# Nanobody substitutions against a Rhizobium O-acyltransferase

The target is a WSD1 family O-acyltransferase from Rhizobium, possibly a single domain of it.

Target sequence: MDEDRFKQNLVKLLQGMILPMPVKPESVERVRAVRDILRRKYKLSRLEASFTAAALFGFLGPYYAIEVCLTSRYDDDLEAPDEQCEPVKVIKRRREQAATLVTLLEISAAEAKEVISRIRPTASNWKPSLRKPKWHGQQTVSVE

Starting nanobody, numbered sequentially along the chain: EVQLVESGGGLVQAGGSLRLSCVASGITLSDRSLAWYRQPPGNERDWVATIMVSLTLYADSVKGRFTVSRDNAKNTLYLQMNSLEPEDTATYYCWDAYRRIWGQGTLVTVSS

Every structure and outcome here is computed, and none is measured.

## CDR2 and neighbouring CDR1

Problem 1. Does L55→I, in CDR2, make the binder stickier to the target?

Solution. No, it is predicted to be about equally sticky. Leucine and isoleucine both rest against the target's F51, which seems content with either greasy shape. The starting design remains the incumbent.

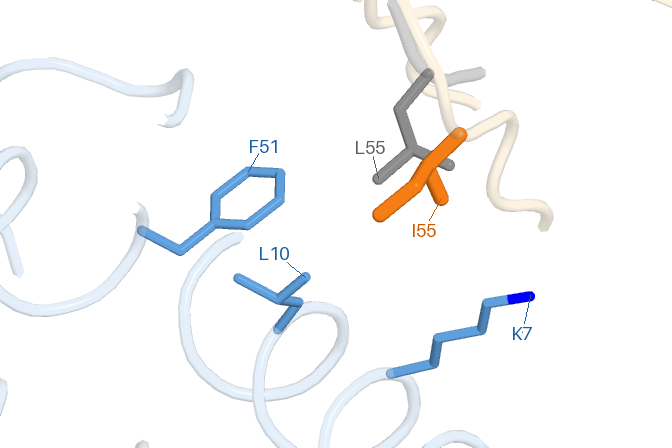
L55→I near target K7, L10 and F51, with the old side chain gray, the new one orange and target residues blue. Only one of the repeated predictions is pictured each time, with dashes for its possible hydrogen bonds; a bond that most other predictions lack is treated as absent in the text.

Problem 2. True or false: S33→W in CDR1 with V53→A in CDR2 would boost affinity.

Solution. False; predicted affinity falls sharply, and the incumbent stays. The binder's S33 touches target L60 and hydrogen-bonds to its backbone, while its V53 lies against target Y64 and shares a backbone hydrogen bond with it. The variant cannot be placed reliably on the target. Tryptophan may crowd a tight spot and alanine may give up useful packing, but this round cannot separate the two.

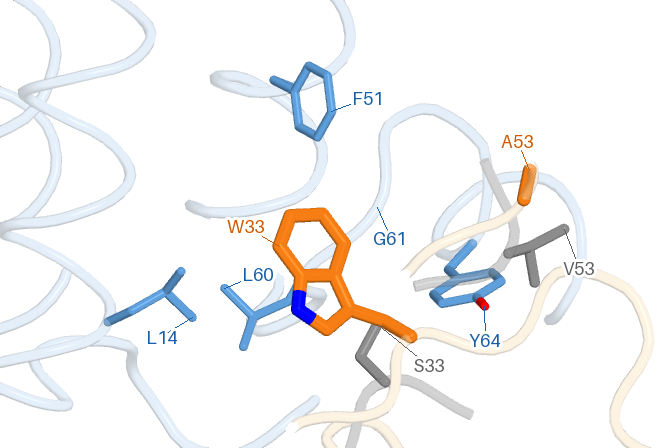
S33→W and V53→A near target F51, L60 and Y64.

## CDR1 and CDR3 around the target's Y74

Problem 3. How would binding shift with S33→T in CDR1, plus Y98→R and R99→E in CDR3?

Solution. It would likely weaken in the model, so none is kept. Binder T33 preserves the bond to target L60 and adds contact with Y64. Arginine at binder position 98 forms a salt bridge with target E67 but gives up the tyrosine's contact with F59. At position 99, a salt bridge to target D77 becomes an encounter between negative charges. That repulsion is a plausible cost, though it is not tested alone.

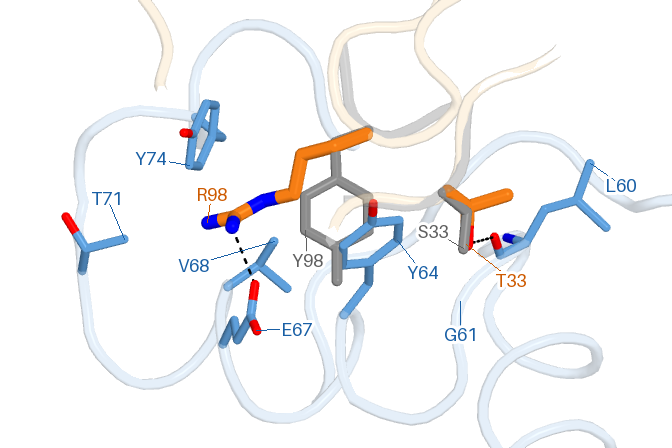
Y98→R and S33→T near target L60, Y64, E67 and Y74, with the old binder laid onto the new pose.

Problem 4. Relative to the incumbent, is the variant with D31→W and R100→T a tighter or a looser binder?

Solution. Looser, by prediction, and it is dropped. Binder position 31 trades a salt bridge with target R73 and contact with Y74 for a hydrophobic seat against F59, V68 and C69. The binder's Y98 also leaves target Y74. In CDR3, R100 lies along target L19 and M21 and hydrogen-bonds to the backbone of L19 and P20, whereas threonine holds nothing steadily. It is probably too short for that loop, although either substitution could contribute.

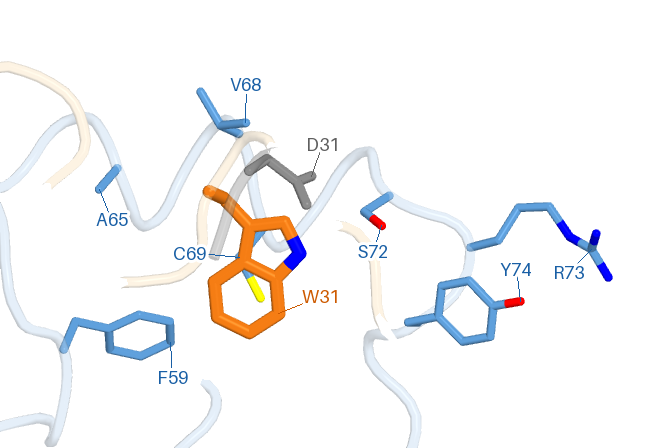
D31→W among target F59, V68, C69, R73 and Y74.

Problem 5. State whether D31→G is favourable or unfavourable for binding.

Solution. Neither; it looks neutral in the prediction, and the incumbent stands. Glycine gives up the aspartate's contacts with target R73 and Y74 and only grazes Y64. The salt bridge to R73 thus seems dispensable, as ion pairs competing with water often are.

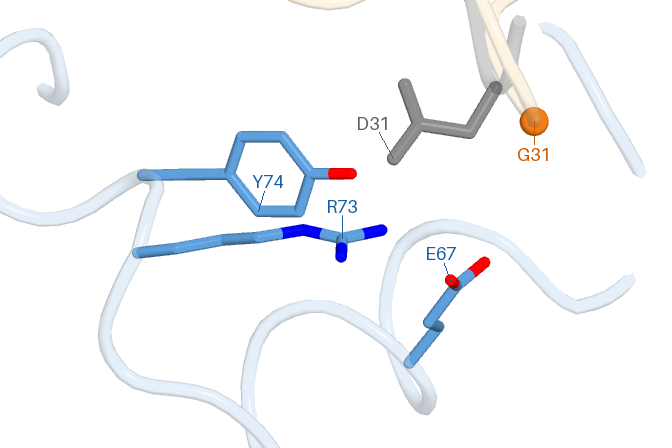
D31→G near target E67, R73 and Y74.

Problem 6. Does R99→K make the binder stickier?

Solution. Yes, it is predicted to be stickier, and this variant becomes the incumbent. Arginine and lysine both lie against target D77 and form a salt bridge with it. The positive charge survives, but the contacts do not explain why lysine does better.

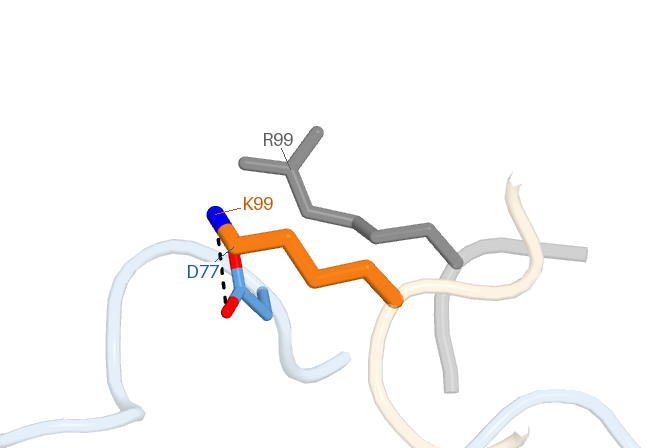
R99→K beside target D77.

Problem 7. True or false: R32→Y in CDR1 with A97→L in CDR3 would raise affinity.

Solution. False; computed affinity goes down, and the pair is discarded. In the incumbent, binder R32 only brushes target Y74. Tyrosine hydrogen-bonds to it and nestles against both Y74 and Y64, while leucine at binder position 97 touches target L60 as alanine does. Binder Y98 gains target L78, but binder S33, V53 and L55 lose their packing with target L60, Y64 and F51 respectively. The added bulk may gain local contact at the expense of the wider fit.

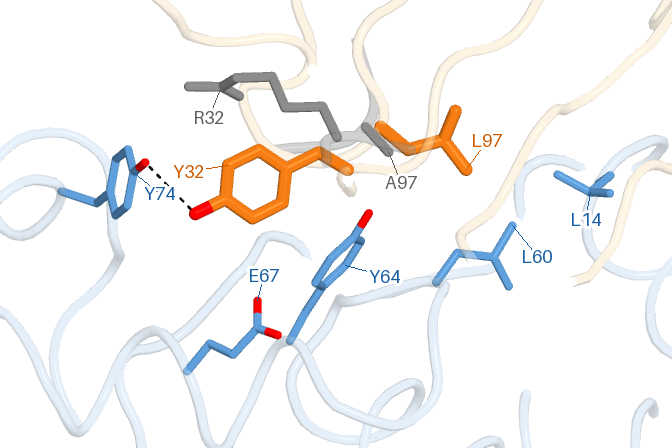
R32→Y and A97→L near target L60, Y64 and Y74.

## CDR3 and the target's loops

Problem 8. How would binding shift if the binder took on R100→S?

Solution. It would likely weaken greatly in the model, so the arginine stays. In the incumbent it stretches along target L19, M21 and P22 and hydrogen-bonds to the backbone of P20 and G58, tying into two loops at once. Serine retains only M21, and a new backbone bond between binder R32 and target Y64 does not compensate. As a lone substitution, this shows that position 100 matters, probably through arginine's reach and its several hydrogen-bond donors.

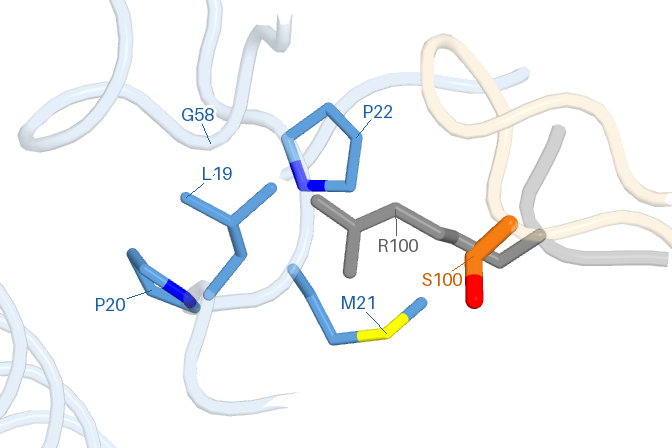
R100→S beside target L19, P20, M21, P22 and G58.

Problem 9. Is the variant with M52→L in CDR2 and Y98→G tighter or looser than the incumbent?

Solution. Much looser, the model predicts, and the incumbent holds. Leucine keeps the methionine's contact with target F51 and adds L60. Glycine abandons the tyrosine's place against target Y64 and Y74 and merely skims P22. Removing that ring, and perhaps loosening CDR3, is the likelier cause, though neither change is isolated.

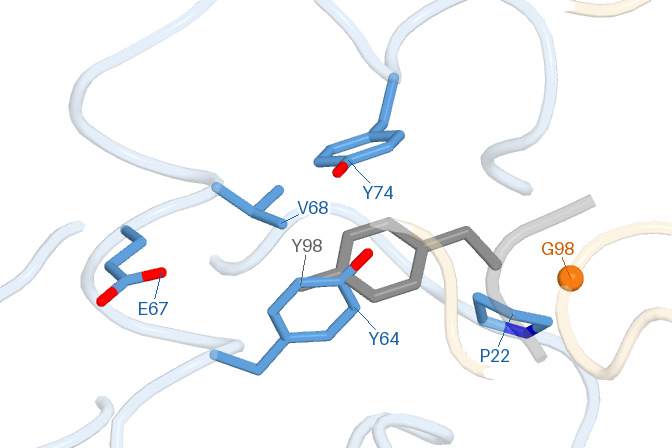
Y98→G near target P22, Y64 and Y74.

Problem 10. State whether S33→I with Y98→V is favourable or unfavourable.

Solution. Strongly unfavourable in the prediction; neither is kept. Binder I33 touches target L60 and Y64 but lacks the hydroxyl for serine's hydrogen bond to the L60 backbone. Binder V98 leaves target Y64 and Y74, making only glancing contact with P22, D77 and L78. Binder Y37 gains packing with target L14, while binder T50, A97 and R100 lose target L14, L60 and P22 respectively. Both the missing bond and an underfilled site could be responsible.

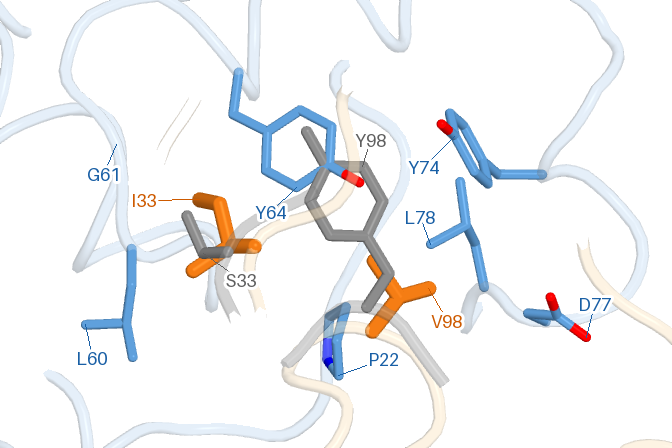
Y98→V and S33→I near target P22, L60, Y64 and Y74.

## Where the binder's loops meet the target's F59 and Y64

Problem 11. Do T28→H and D31→W in CDR1, together with Y98→I, make the binder stickier?

Solution. Yes, stickier by prediction, and all three enter the incumbent. Binder H28 reaches target Y74, where threonine has no lasting partner. Binder position 31 goes from grazing target Y64 to resting on V68, and position 98 moves from target Y64 and Y74 to F59 and C69. In CDR2, binder M52, V53 and L55 gain target G61, P62 and K7 respectively, though V53 leaves Y64. Evidently position 98 need not be aromatic. The credit belongs to the group, particularly since W31 also appears in the weaker prediction of round 4.

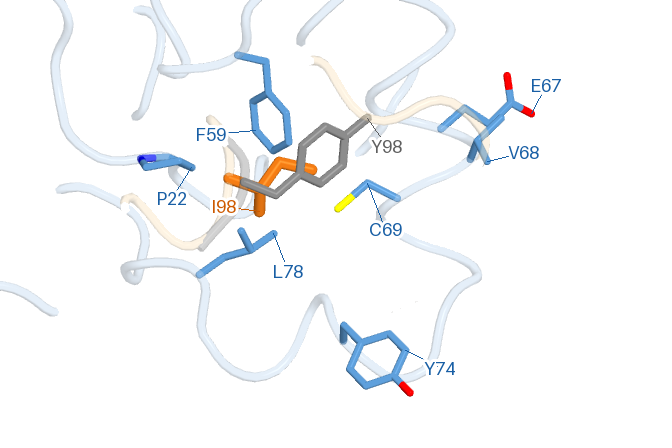
Y98→I among target F59, V68, C69 and Y74.

Problem 12. True or false: I27→V in CDR1 with R100→K would boost affinity.

Solution. False; modelled affinity drops steeply, and the incumbent is unchanged. Binder position 27 stays peripheral, brushing target Y74 and now D76. Lysine touches target M21 and bonds to the backbone of L19 and P20, but loses arginine's hold on G58 and P22. Binder W31 gains target Y64, while binder M52 and V53 lose target G61 and P62. Taken with round 8, this suggests that position 100 needs arginine's forked tip as well as its charge, although a cost from V27 is not excluded.

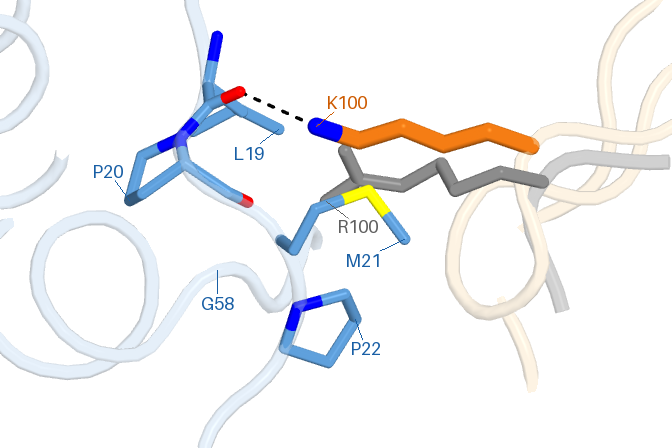
R100→K beside target L19, P20, M21, P22 and G58.

Problem 13. How would binding shift with W31→D and A97→N?

Solution. It would probably strengthen, according to the model, and both are carried forward. The restored binder D31 gives up target V68 and lightly brushes Y64, R73 and Y74. At binder position 97, alanine simply touches target L60, whereas asparagine lies against F59 and L60 and hydrogen-bonds to the backbone of G58 and L60. An amide can satisfy loop backbone groups as alanine and leucine cannot, making N97 the likelier contributor.

The pose also moves. Binder R32 settles against target Y74, and binder S33 gains packing and a backbone bond with target Y64. Binder T50, V53 and L55 loosen from target L14, P62 and K7 respectively.

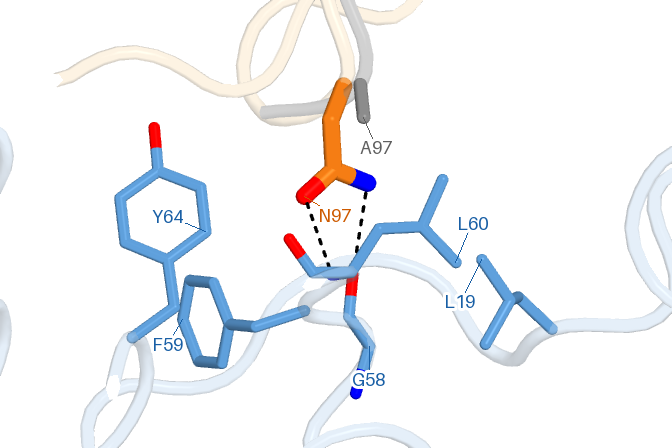
A97→N beside target G58, F59 and L60.

Problem 14. Relative to the incumbent, does combining R32→N, S54→N in CDR2 and I98→F give a tighter or a looser binder?

Solution. A far looser one is predicted, so none is adopted. Binder position 32 swaps contact with target Y74 for a hydrogen bond to Y64, and position 54 goes from no stable contact to grazing target Y63. Binder F98 keeps isoleucine's current partners, target F59, Y64 and Y74, and adds D77 and L78. Binder D31 gains bonds to target Y64 and Y74, and binder T50 regains target L14. However, binder S33 loses target Y64, and framework R45 loses its backbone bond to target Q15. Those losses may matter, but the contacts do not readily explain so large a drop.

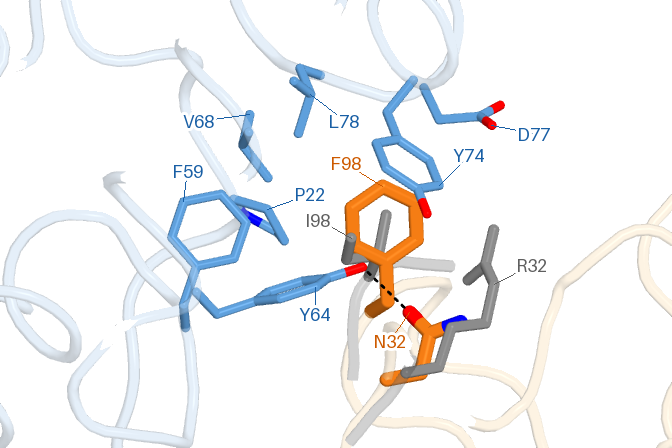
I98→F and R32→N near target F59, Y64, Y74, D77 and L78.

Problem 15. State whether D31→H, with T50→I and S54→T in CDR2, is favourable or unfavourable.

Solution. Unfavourable, as computed, and the incumbent remains. Binder H31 replaces aspartate's faint contacts with a seat on target V68. Binder I50 presses against target L14 and L60, where threonine only skims L14, and binder T54 newly brushes target F51, P62 and Y64. The pose moves, bringing binder H28, V53 and L55 onto target Y74, P62 and K7. Again binder S33 parts from target Y64 and binder R45 from target Q15, which may outweigh the new packing.

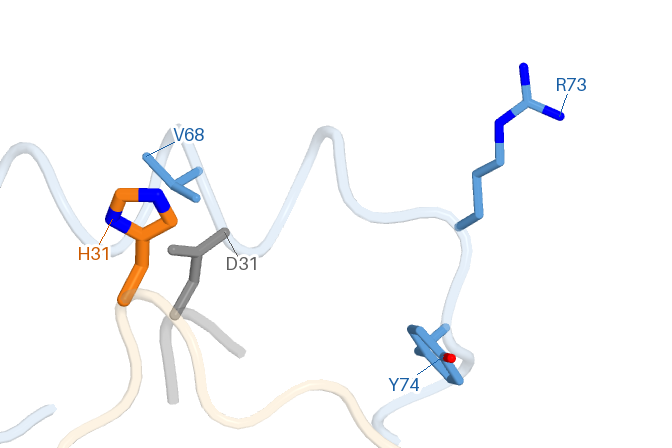
D31→H near target V68, R73 and Y74.

The best design overall comes from round 13. It carries T28→H, A97→N, Y98→I and R99→K, and is predicted to bind far better than the start, with a confidently modelled interface.

Final sequence: EVQLVESGGGLVQAGGSLRLSCVASGIHLSDRSLAWYRQPPGNERDWVATIMVSLTLYADSVKGRFTVSRDNAKNTLYLQMNSLEPEDTATYYCWDNIKRIWGQGTLVTVSS

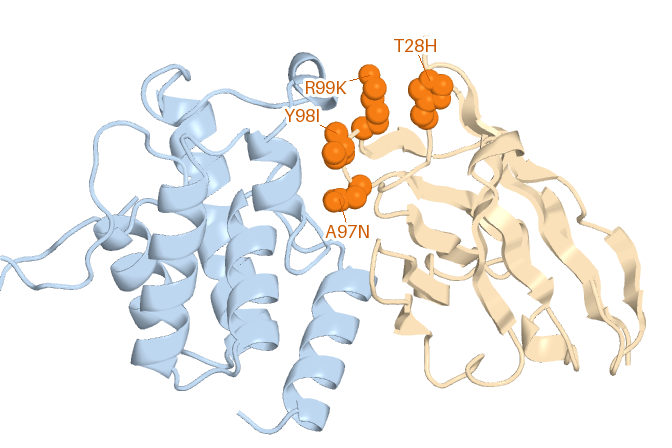
The whole final complex, with the target pale blue, the binder pale orange and side chains that differ from the start as orange spheres.

## What the target wants

The predictions favor a CDR3 that grips the target's loop backbone. The clearest requirement is arginine at binder position 100, bonding to target P20 and G58; every design with serine, threonine or lysine there does worse. They also favor a positive charge at binder position 99 facing target D77, with lysine ahead of arginine. On evidence from combined substitutions, they favor asparagine at binder position 97 for the G58–L60 backbone of the target, and a sizeable hydrophobic side chain at 98, such as isoleucine, for target F59, Y64 and Y74.

Outside CDR3, the models favor keeping the small, hydrogen-bonding S33 against target L60 and Y64, and greasy side chains at binder positions 52 and 55 against target F51. Binder Y37, W47, W95 and W102 cover the patch formed by target V11, L14 and M17, though no round tests them. Binder position 31 appears tolerant.

The predictions argue against an acid opposite target D77, and against designs that shrink binder position 98 to valine or glycine or enlarge position 33, although these changes only appear in combinations. They favor preserving the existing backbone hydrogen bonds over adding bulk simply to touch more of the target.